Biochemist: The target is a bacterial ABM domain-containing protein, and the binder is a nanobody.

Target sequence: MTTLFVRHEVSDYTSWRKIYDAFHQVQKANGVTAEAVYRATDNPNDITVTHEFATLEAAQAFSKLEELKAAMSKGGVLGTPTVWFANKT

Starting nanobody: QVQLVESGGGLVQPGGSLRLSCAASGFDFDWALMTWVRQAPGKGPEWIAVILGLVMISRTDSTKGRFTISRDNAKNTLYLQMTSLKPEDTALYYCAKLGGKDWRIEYRGPGTQVTVSS

Computed backbone of the complex, before any changes:
Amino acid sequence: MTTLFVRHEVSDYTSWRKIYDAFHQVQKANGVTAEAVYRATDNPNDITVTHEFATLEAAQAFSKLEELKAAMSKGGVLGTPTVWFANKT
Amino acid sequence: QVQLVESGGGLVQPGGSLRLSCAASGFDFDWALMTWVRQAPGKGPEWIAVILGLVMISRTDSTKGRFTISRDNAKNTLYLQMTSLKPEDTALYYCAKLGGKDWRIEYRGPGTQVTVSS
Repeated sequence: MTTLFVRHEVSDYTSWRKIYDAFHQVQKANGVTAEAVYRATDNPNDITVTHEFATLEAAQAFSKLEELKAAMSKGGVLGTPTVWFANKT
Repeated sequence: QVQLVESGGGLVQPGGSLRLSCAASGFDFDWALMTWVRQAPGKGPEWIAVILGLVMISRTDSTKGRFTISRDNAKNTLYLQMTSLKPEDTALYYCAKLGGKDWRIEYRGPGTQVTVSS
């Protein structure tokens, strides 16, 4: 089981969250088995998102849909996101 | 007050083209999750395509390559460009504003009839 992590700052959480929620069906269709959104305790606009997948290959394919997140960048993602993968143990 | 008003339907021969328009008012259109849905007699609704901002995020296979969803935020208008029309495309076409994770229809228009004569 592989988790995709995406961390970025957002300018307005409420606006960003509406866009994030709209992608829920796309997440499911592309093999996301669980997702979560974390707001940093010292900066609630510093957001980390997790997407779980059955395989690394599915996680990597989904990360390439980051073009859809380019539209979300216009909606308030600041700077370049940090992206990494880890296996759950 | 939310309004969605479709136009551009009509009678067209097989192989023809139409462009449907959906004029929107009463909500923040620029980032609204929008769709075109068609309803043929005796069939359930079919969601043609979903757009968020300027990006198509979902589409049905039955119209792939023939129908294109787009929007012009300056005019508060959603479009459906239809080409290579077939008799099975005959349906009432309506636009809708979707919400939430489940893409529930929050508002829809009355629709515009497209009839493709064989």

Where is the site?

Structural biologist: On a mostly helical surface, including target residues R17 to V26, K74 and the strand residue E35. Numbering is sequential along each chain, with no antibody scheme. Every structure and outcome here is computed, and none is measured.

Biochemist: What happens with W31D, L52F and W103Y, one in each binder CDR?

Structural biologist: That variant is expected to be a much weaker binder. Originally, binder W31 rests on target I19 and K74, L52 on F23, and W103 on Q25 and V26. The variant cannot be placed reliably, and no single substitution can be blamed.

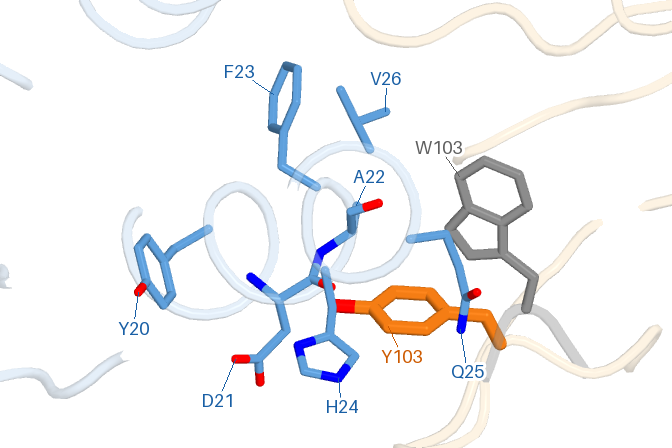
W103Y overlaid on the earlier pose near A22, Q25 and V26, with the old side chain gray, the new orange and target residues blue. In every panel, a dashed line is a polar contact in that particular model; the discussion ignores those that don't recur across predictions.

Biochemist: And K101L, in CDR3?

Structural biologist: A much weaker binder is expected. The lysine lies against target D21 and H24, forms a salt bridge with E35 and makes a backbone hydrogen bond to Q25. Leucine yields no dependable pose, perhaps because it suits this polar patch poorly.

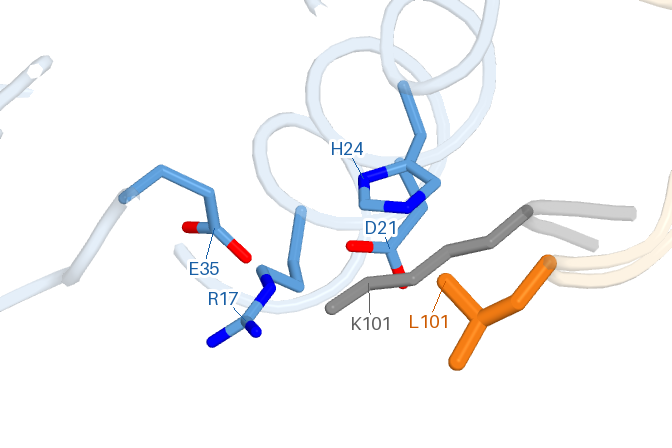
K101L on the earlier pose, near target D21, H24 and E35.

Biochemist: What about W103T?

Structural biologist: It too is expected to bind much more weakly. Besides covering target Q25 and V26, the tryptophan hydrogen-bonds to the backbone of A22. Threonine is probably too short to do both, though its placement is uncertain.

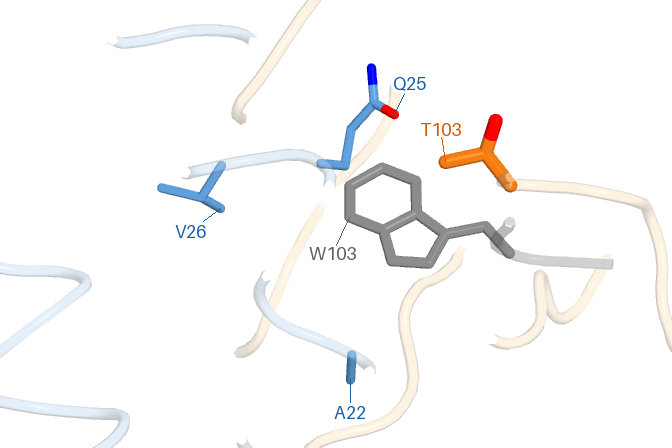
W103T beside target A22, Q25 and V26.

Biochemist: How does L52Y fare in CDR2?

Structural biologist: The prediction is a weaker binder. Leucine sits against target F23, while tyrosine leaves the pose unresolved. Its larger ring may not fit.

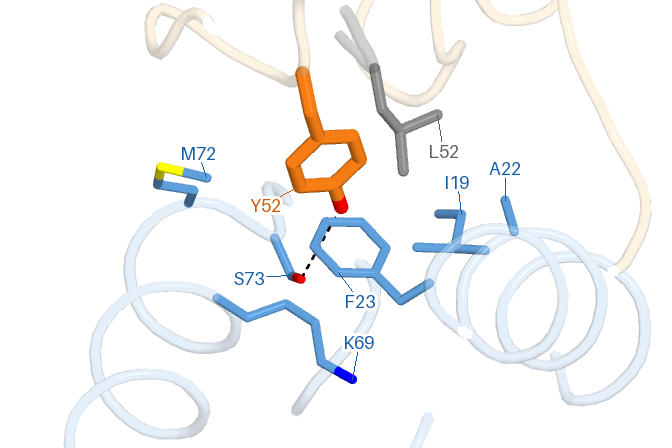
L52Y near target I19, A22 and F23.

Biochemist: And L52W?

Structural biologist: This one is expected to be much weaker. No credible arrangement replaces leucine's contact with target F23. Taken with tyrosine, that suggests limited room here.

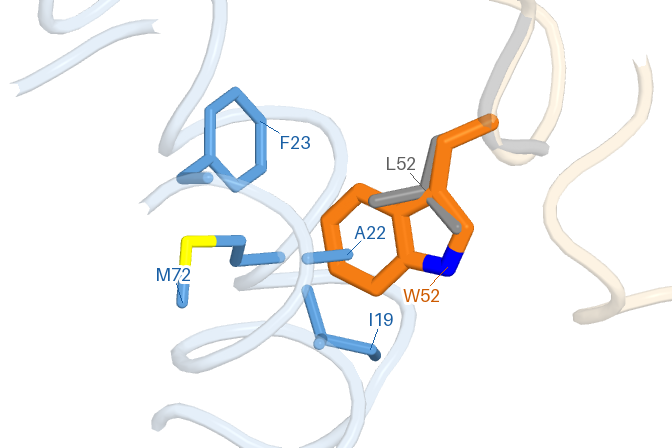
L52W on the earlier pose, near target I19, F23 and M72.

Biochemist: What about L54D, M56I and S58Y together, all in CDR2?

Structural biologist: This variant is expected to be a stronger binder, and it becomes the running best. None of the old residues touches the target consistently. Now Y58 lies against target V26, D54 grazes K74, and I56 brushes F23 and E67.

The pose also shifts. Binder L52 trades target F23 for K18, I57 trades V26 for A22, and V55 takes over from W31 against K74. The gain could come from the new side chains or this repacking, so credit stays with the group.

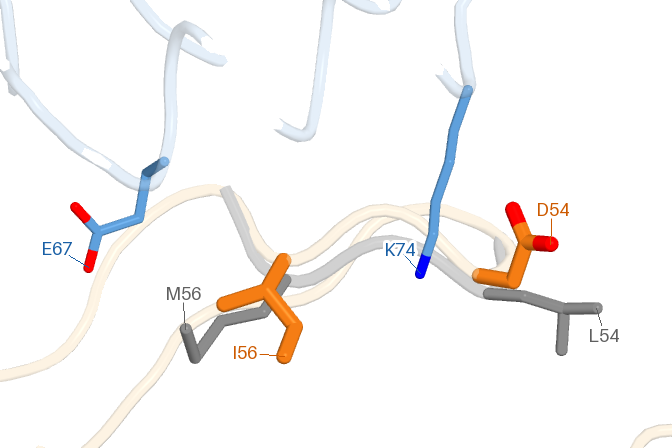
M56I and L54D near target E67 and K74, with the old binder overlaid on the new pose.

Biochemist: From there, what do V55D, Y58N and K101E do?

Structural biologist: They are expected to make a much weaker binder, with no settled pose. Binder V55 nestles against target I19, A71 and K74, where aspartate may be costly to bury. Asparagine offers target V26 less surface, and glutamate could repel D21. Any of these might contribute.

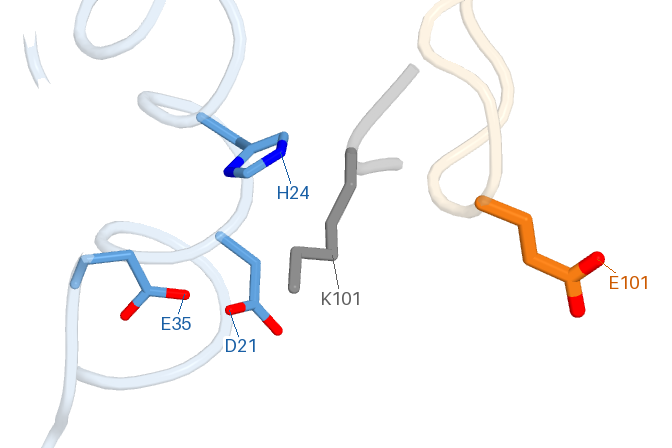
K101E on the earlier pose, near target D21, H24 and E35.

Biochemist: And Y58H, K101F and W103R?

Structural biologist: Again, expect a much weaker binder. Both large rings on target V26 are replaced, along with the lysine against D21 and H24. The new contacts are uncertain, and the effects cannot be separated.

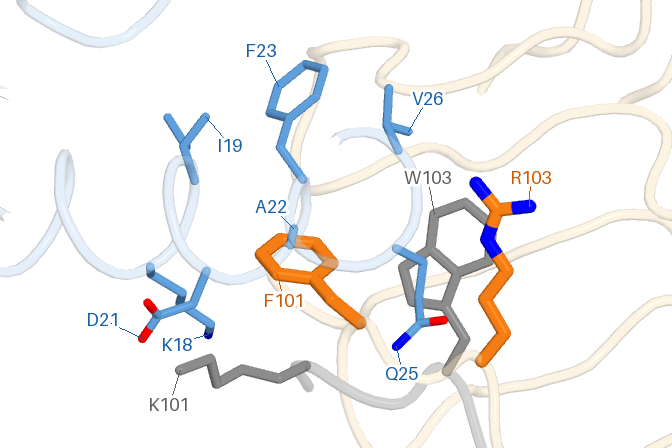
K101F and W103R on the earlier pose, near target D21, A22, Q25 and V26.

Biochemist: What of W31D and L52F with W103R?

Structural biologist: Binding is predicted to be much weaker. In the running best, W31 only skims target K18, L52 meets K18 and I19, and W103 covers Q25 and V26. The variant has no trustworthy pose, so which change matters remains open.

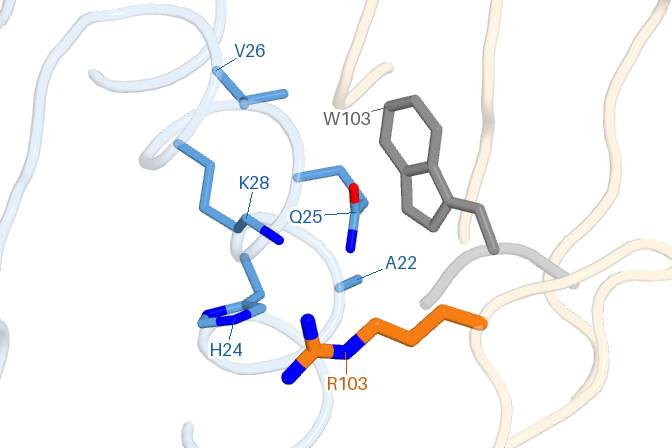
W103R on the earlier pose, near target A22, Q25 and V26.

Biochemist: How about I57F, Y58H and W103R?

Structural biologist: That combination is also expected to be a much weaker binder. The original residues cover target A22, F23, Q25 and V26 between them. Changing all three plausibly disrupts this largely hydrophobic fit, but no clear pose emerges.

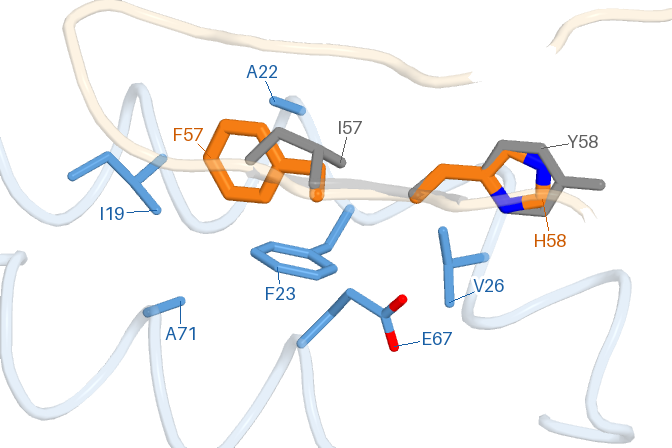
I57F and Y58H on the earlier pose, near target A22, F23 and V26.

Biochemist: And I57L alone?

Structural biologist: It is expected to be a weaker binder. Isoleucine contacts target A22 and F23, whereas leucine contacts F23 and V26. Binder L52 loses target K18, and V55 loses A71 and K74, although other contacts form. With size and hydrophobicity nearly unchanged, branching seems to matter.

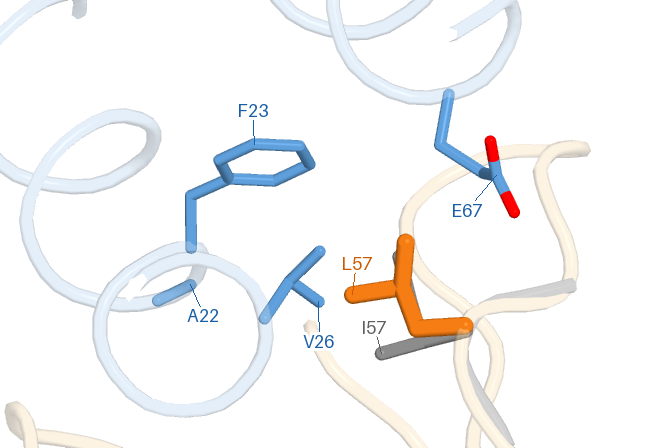
I57L near target A22, F23 and V26, with the old binder overlaid on the new pose.

Biochemist: What does D102Y do in CDR3?

Structural biologist: A much weaker binder is predicted. Aspartate hardly reaches target Q25, while tyrosine leans on H24. Elsewhere, binder W31 gains target K74 and V55 trades A71 for A70, but L52 loses K18 and R59 loses its salt bridge with E67. The distant losses may outweigh the added packing.

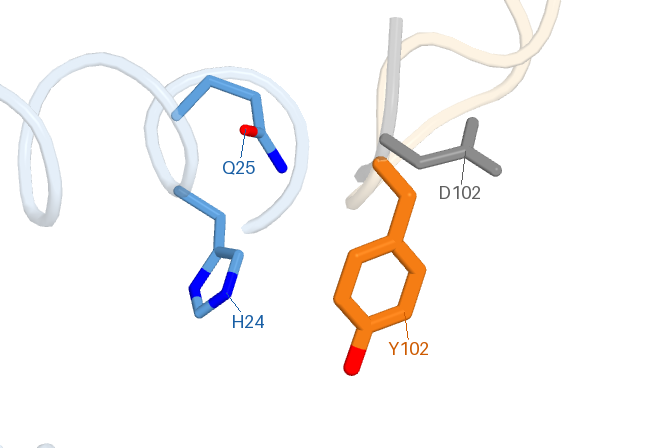
D102Y beside target H24 and Q25.

Biochemist: And I56K, K101L and W103S?

Structural biologist: This variant is expected to bind much more weakly, and its placement is unclear. Binder I56 has only glancing contact with target F23 and E67, but K101 and W103 engage the helix from D21 to V26. Earlier single substitutions make those two the likelier causes.

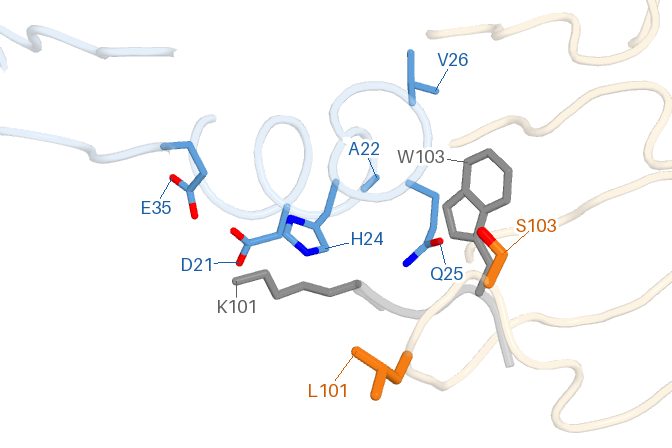
K101L and W103S on the earlier pose, near target D21, H24, Q25 and V26.

Biochemist: What about K101R?

Structural biologist: It is expected to be a stronger binder and becomes the running best. Like lysine, arginine rests on target D21 and H24, makes the backbone hydrogen bond to Q25 and sits near the positive R17. It adds salt bridges with D21 and E35 and a hydrogen bond to H24. Its broad guanidinium group probably helps by reaching several partners at once.

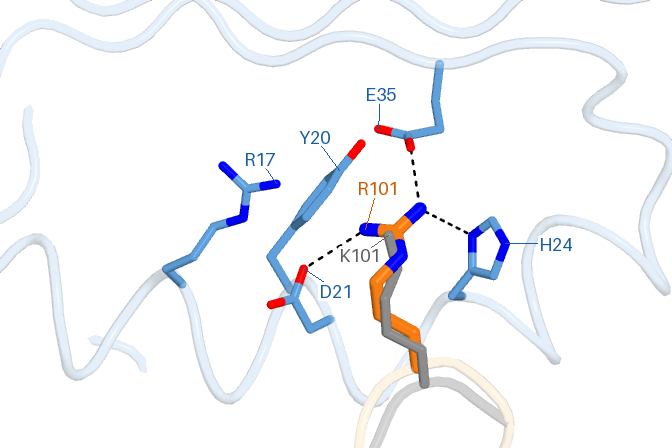
K101R among target R17, D21, H24 and E35.

Biochemist: Then R101F?

Structural biologist: The expectation is a much weaker binder, with no reliable pose. Phenylalanine cannot reproduce arginine's salt bridges to target D21 and E35, which may matter in this particular sequence.

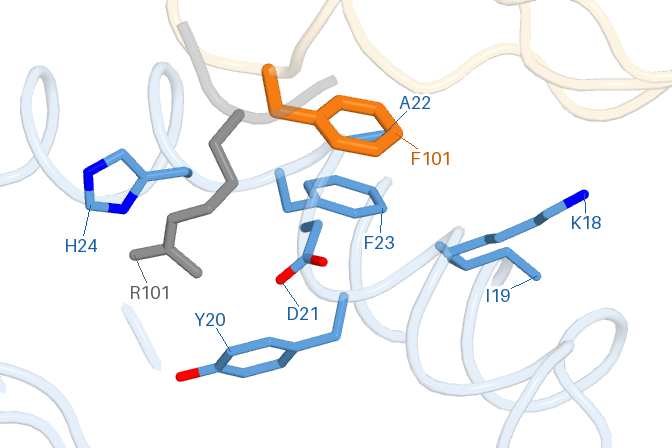
R101F on the earlier pose, near target Y20, D21 and H24.

Biochemist: And W31D by itself, in CDR1?

Structural biologist: A stronger binder is expected, so this is the new running best. Tryptophan only grazes target K18, whereas aspartate forms a salt bridge with it, likely a better use of that position. The same substitution appears in two much weaker combinations, which shows how little a group's result says about each member.

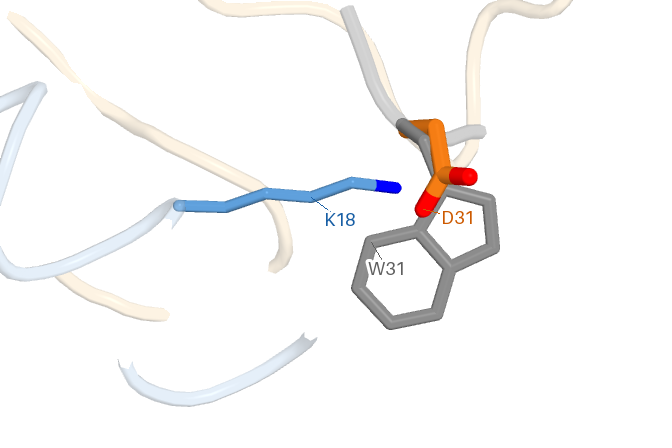
W31D beside target K18.

Biochemist: With D31 in place, what does R101F do?

Structural biologist: Now it is expected to bind about equally well, and the running best keeps arginine. Phenylalanine gives up the salt bridges and the hydrogen bond to target H24, but still lies against D21 and H24 and makes a backbone hydrogen bond to Q25. Binder D31 adds a backbone hydrogen bond to target K18, and R59 a salt bridge with E66. These may compensate, so the value of charge at position 101 appears to depend on context.

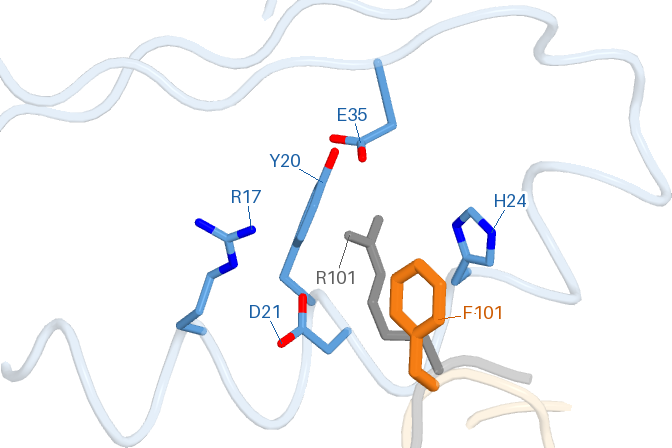
R101F among target R17, D21, H24 and E35.

Biochemist: Which design is best overall?

Structural biologist: The one carrying W31D, L54D, M56I, S58Y and K101R. It is expected to be a much stronger binder than the start, and its interface is modelled with confidence.

Final nanobody: QVQLVESGGGLVQPGGSLRLSCAASGFDFDDALMTWVRQAPGKGPEWIAVILGDVIIYRTDSTKGRFTISRDNAKNTLYLQMTSLKPEDTALYYCAKLGGRDWRIEYRGPGTQVTVSS

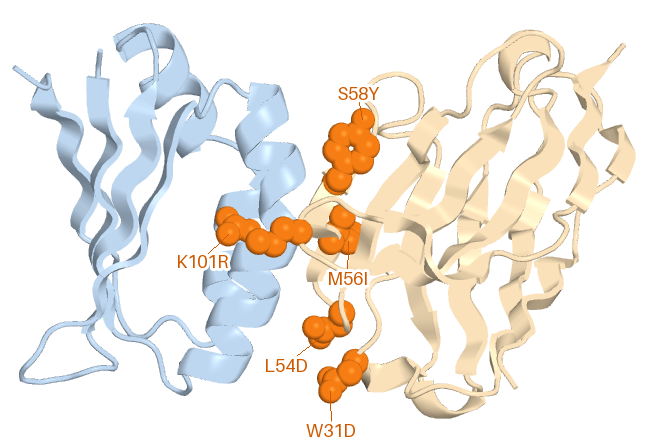
The final complex, with the target pale blue, the binder pale orange and side chains that differ from the start as orange spheres.

Biochemist: So what does this target want from a binder?

Structural biologist: The predictions favor a closely fitted hydrophobic center. Aliphatic binder residues L33, L52, V55 and I57 cover target I19, A22, F23 and A71, while the rings of Y58 and W103 meet V26, and W103 also bonds to the backbone of A22. Around that, they favor complementary charges: binder D31 with target K18, R59 and framework K64 with E67, and R101 with D21 and E35, although phenylalanine does about as well at 101 once D31 is present.

They disfavor tyrosine or tryptophan at binder position 52, leucine at 57, tyrosine at 102 and a small residue such as threonine in place of W103.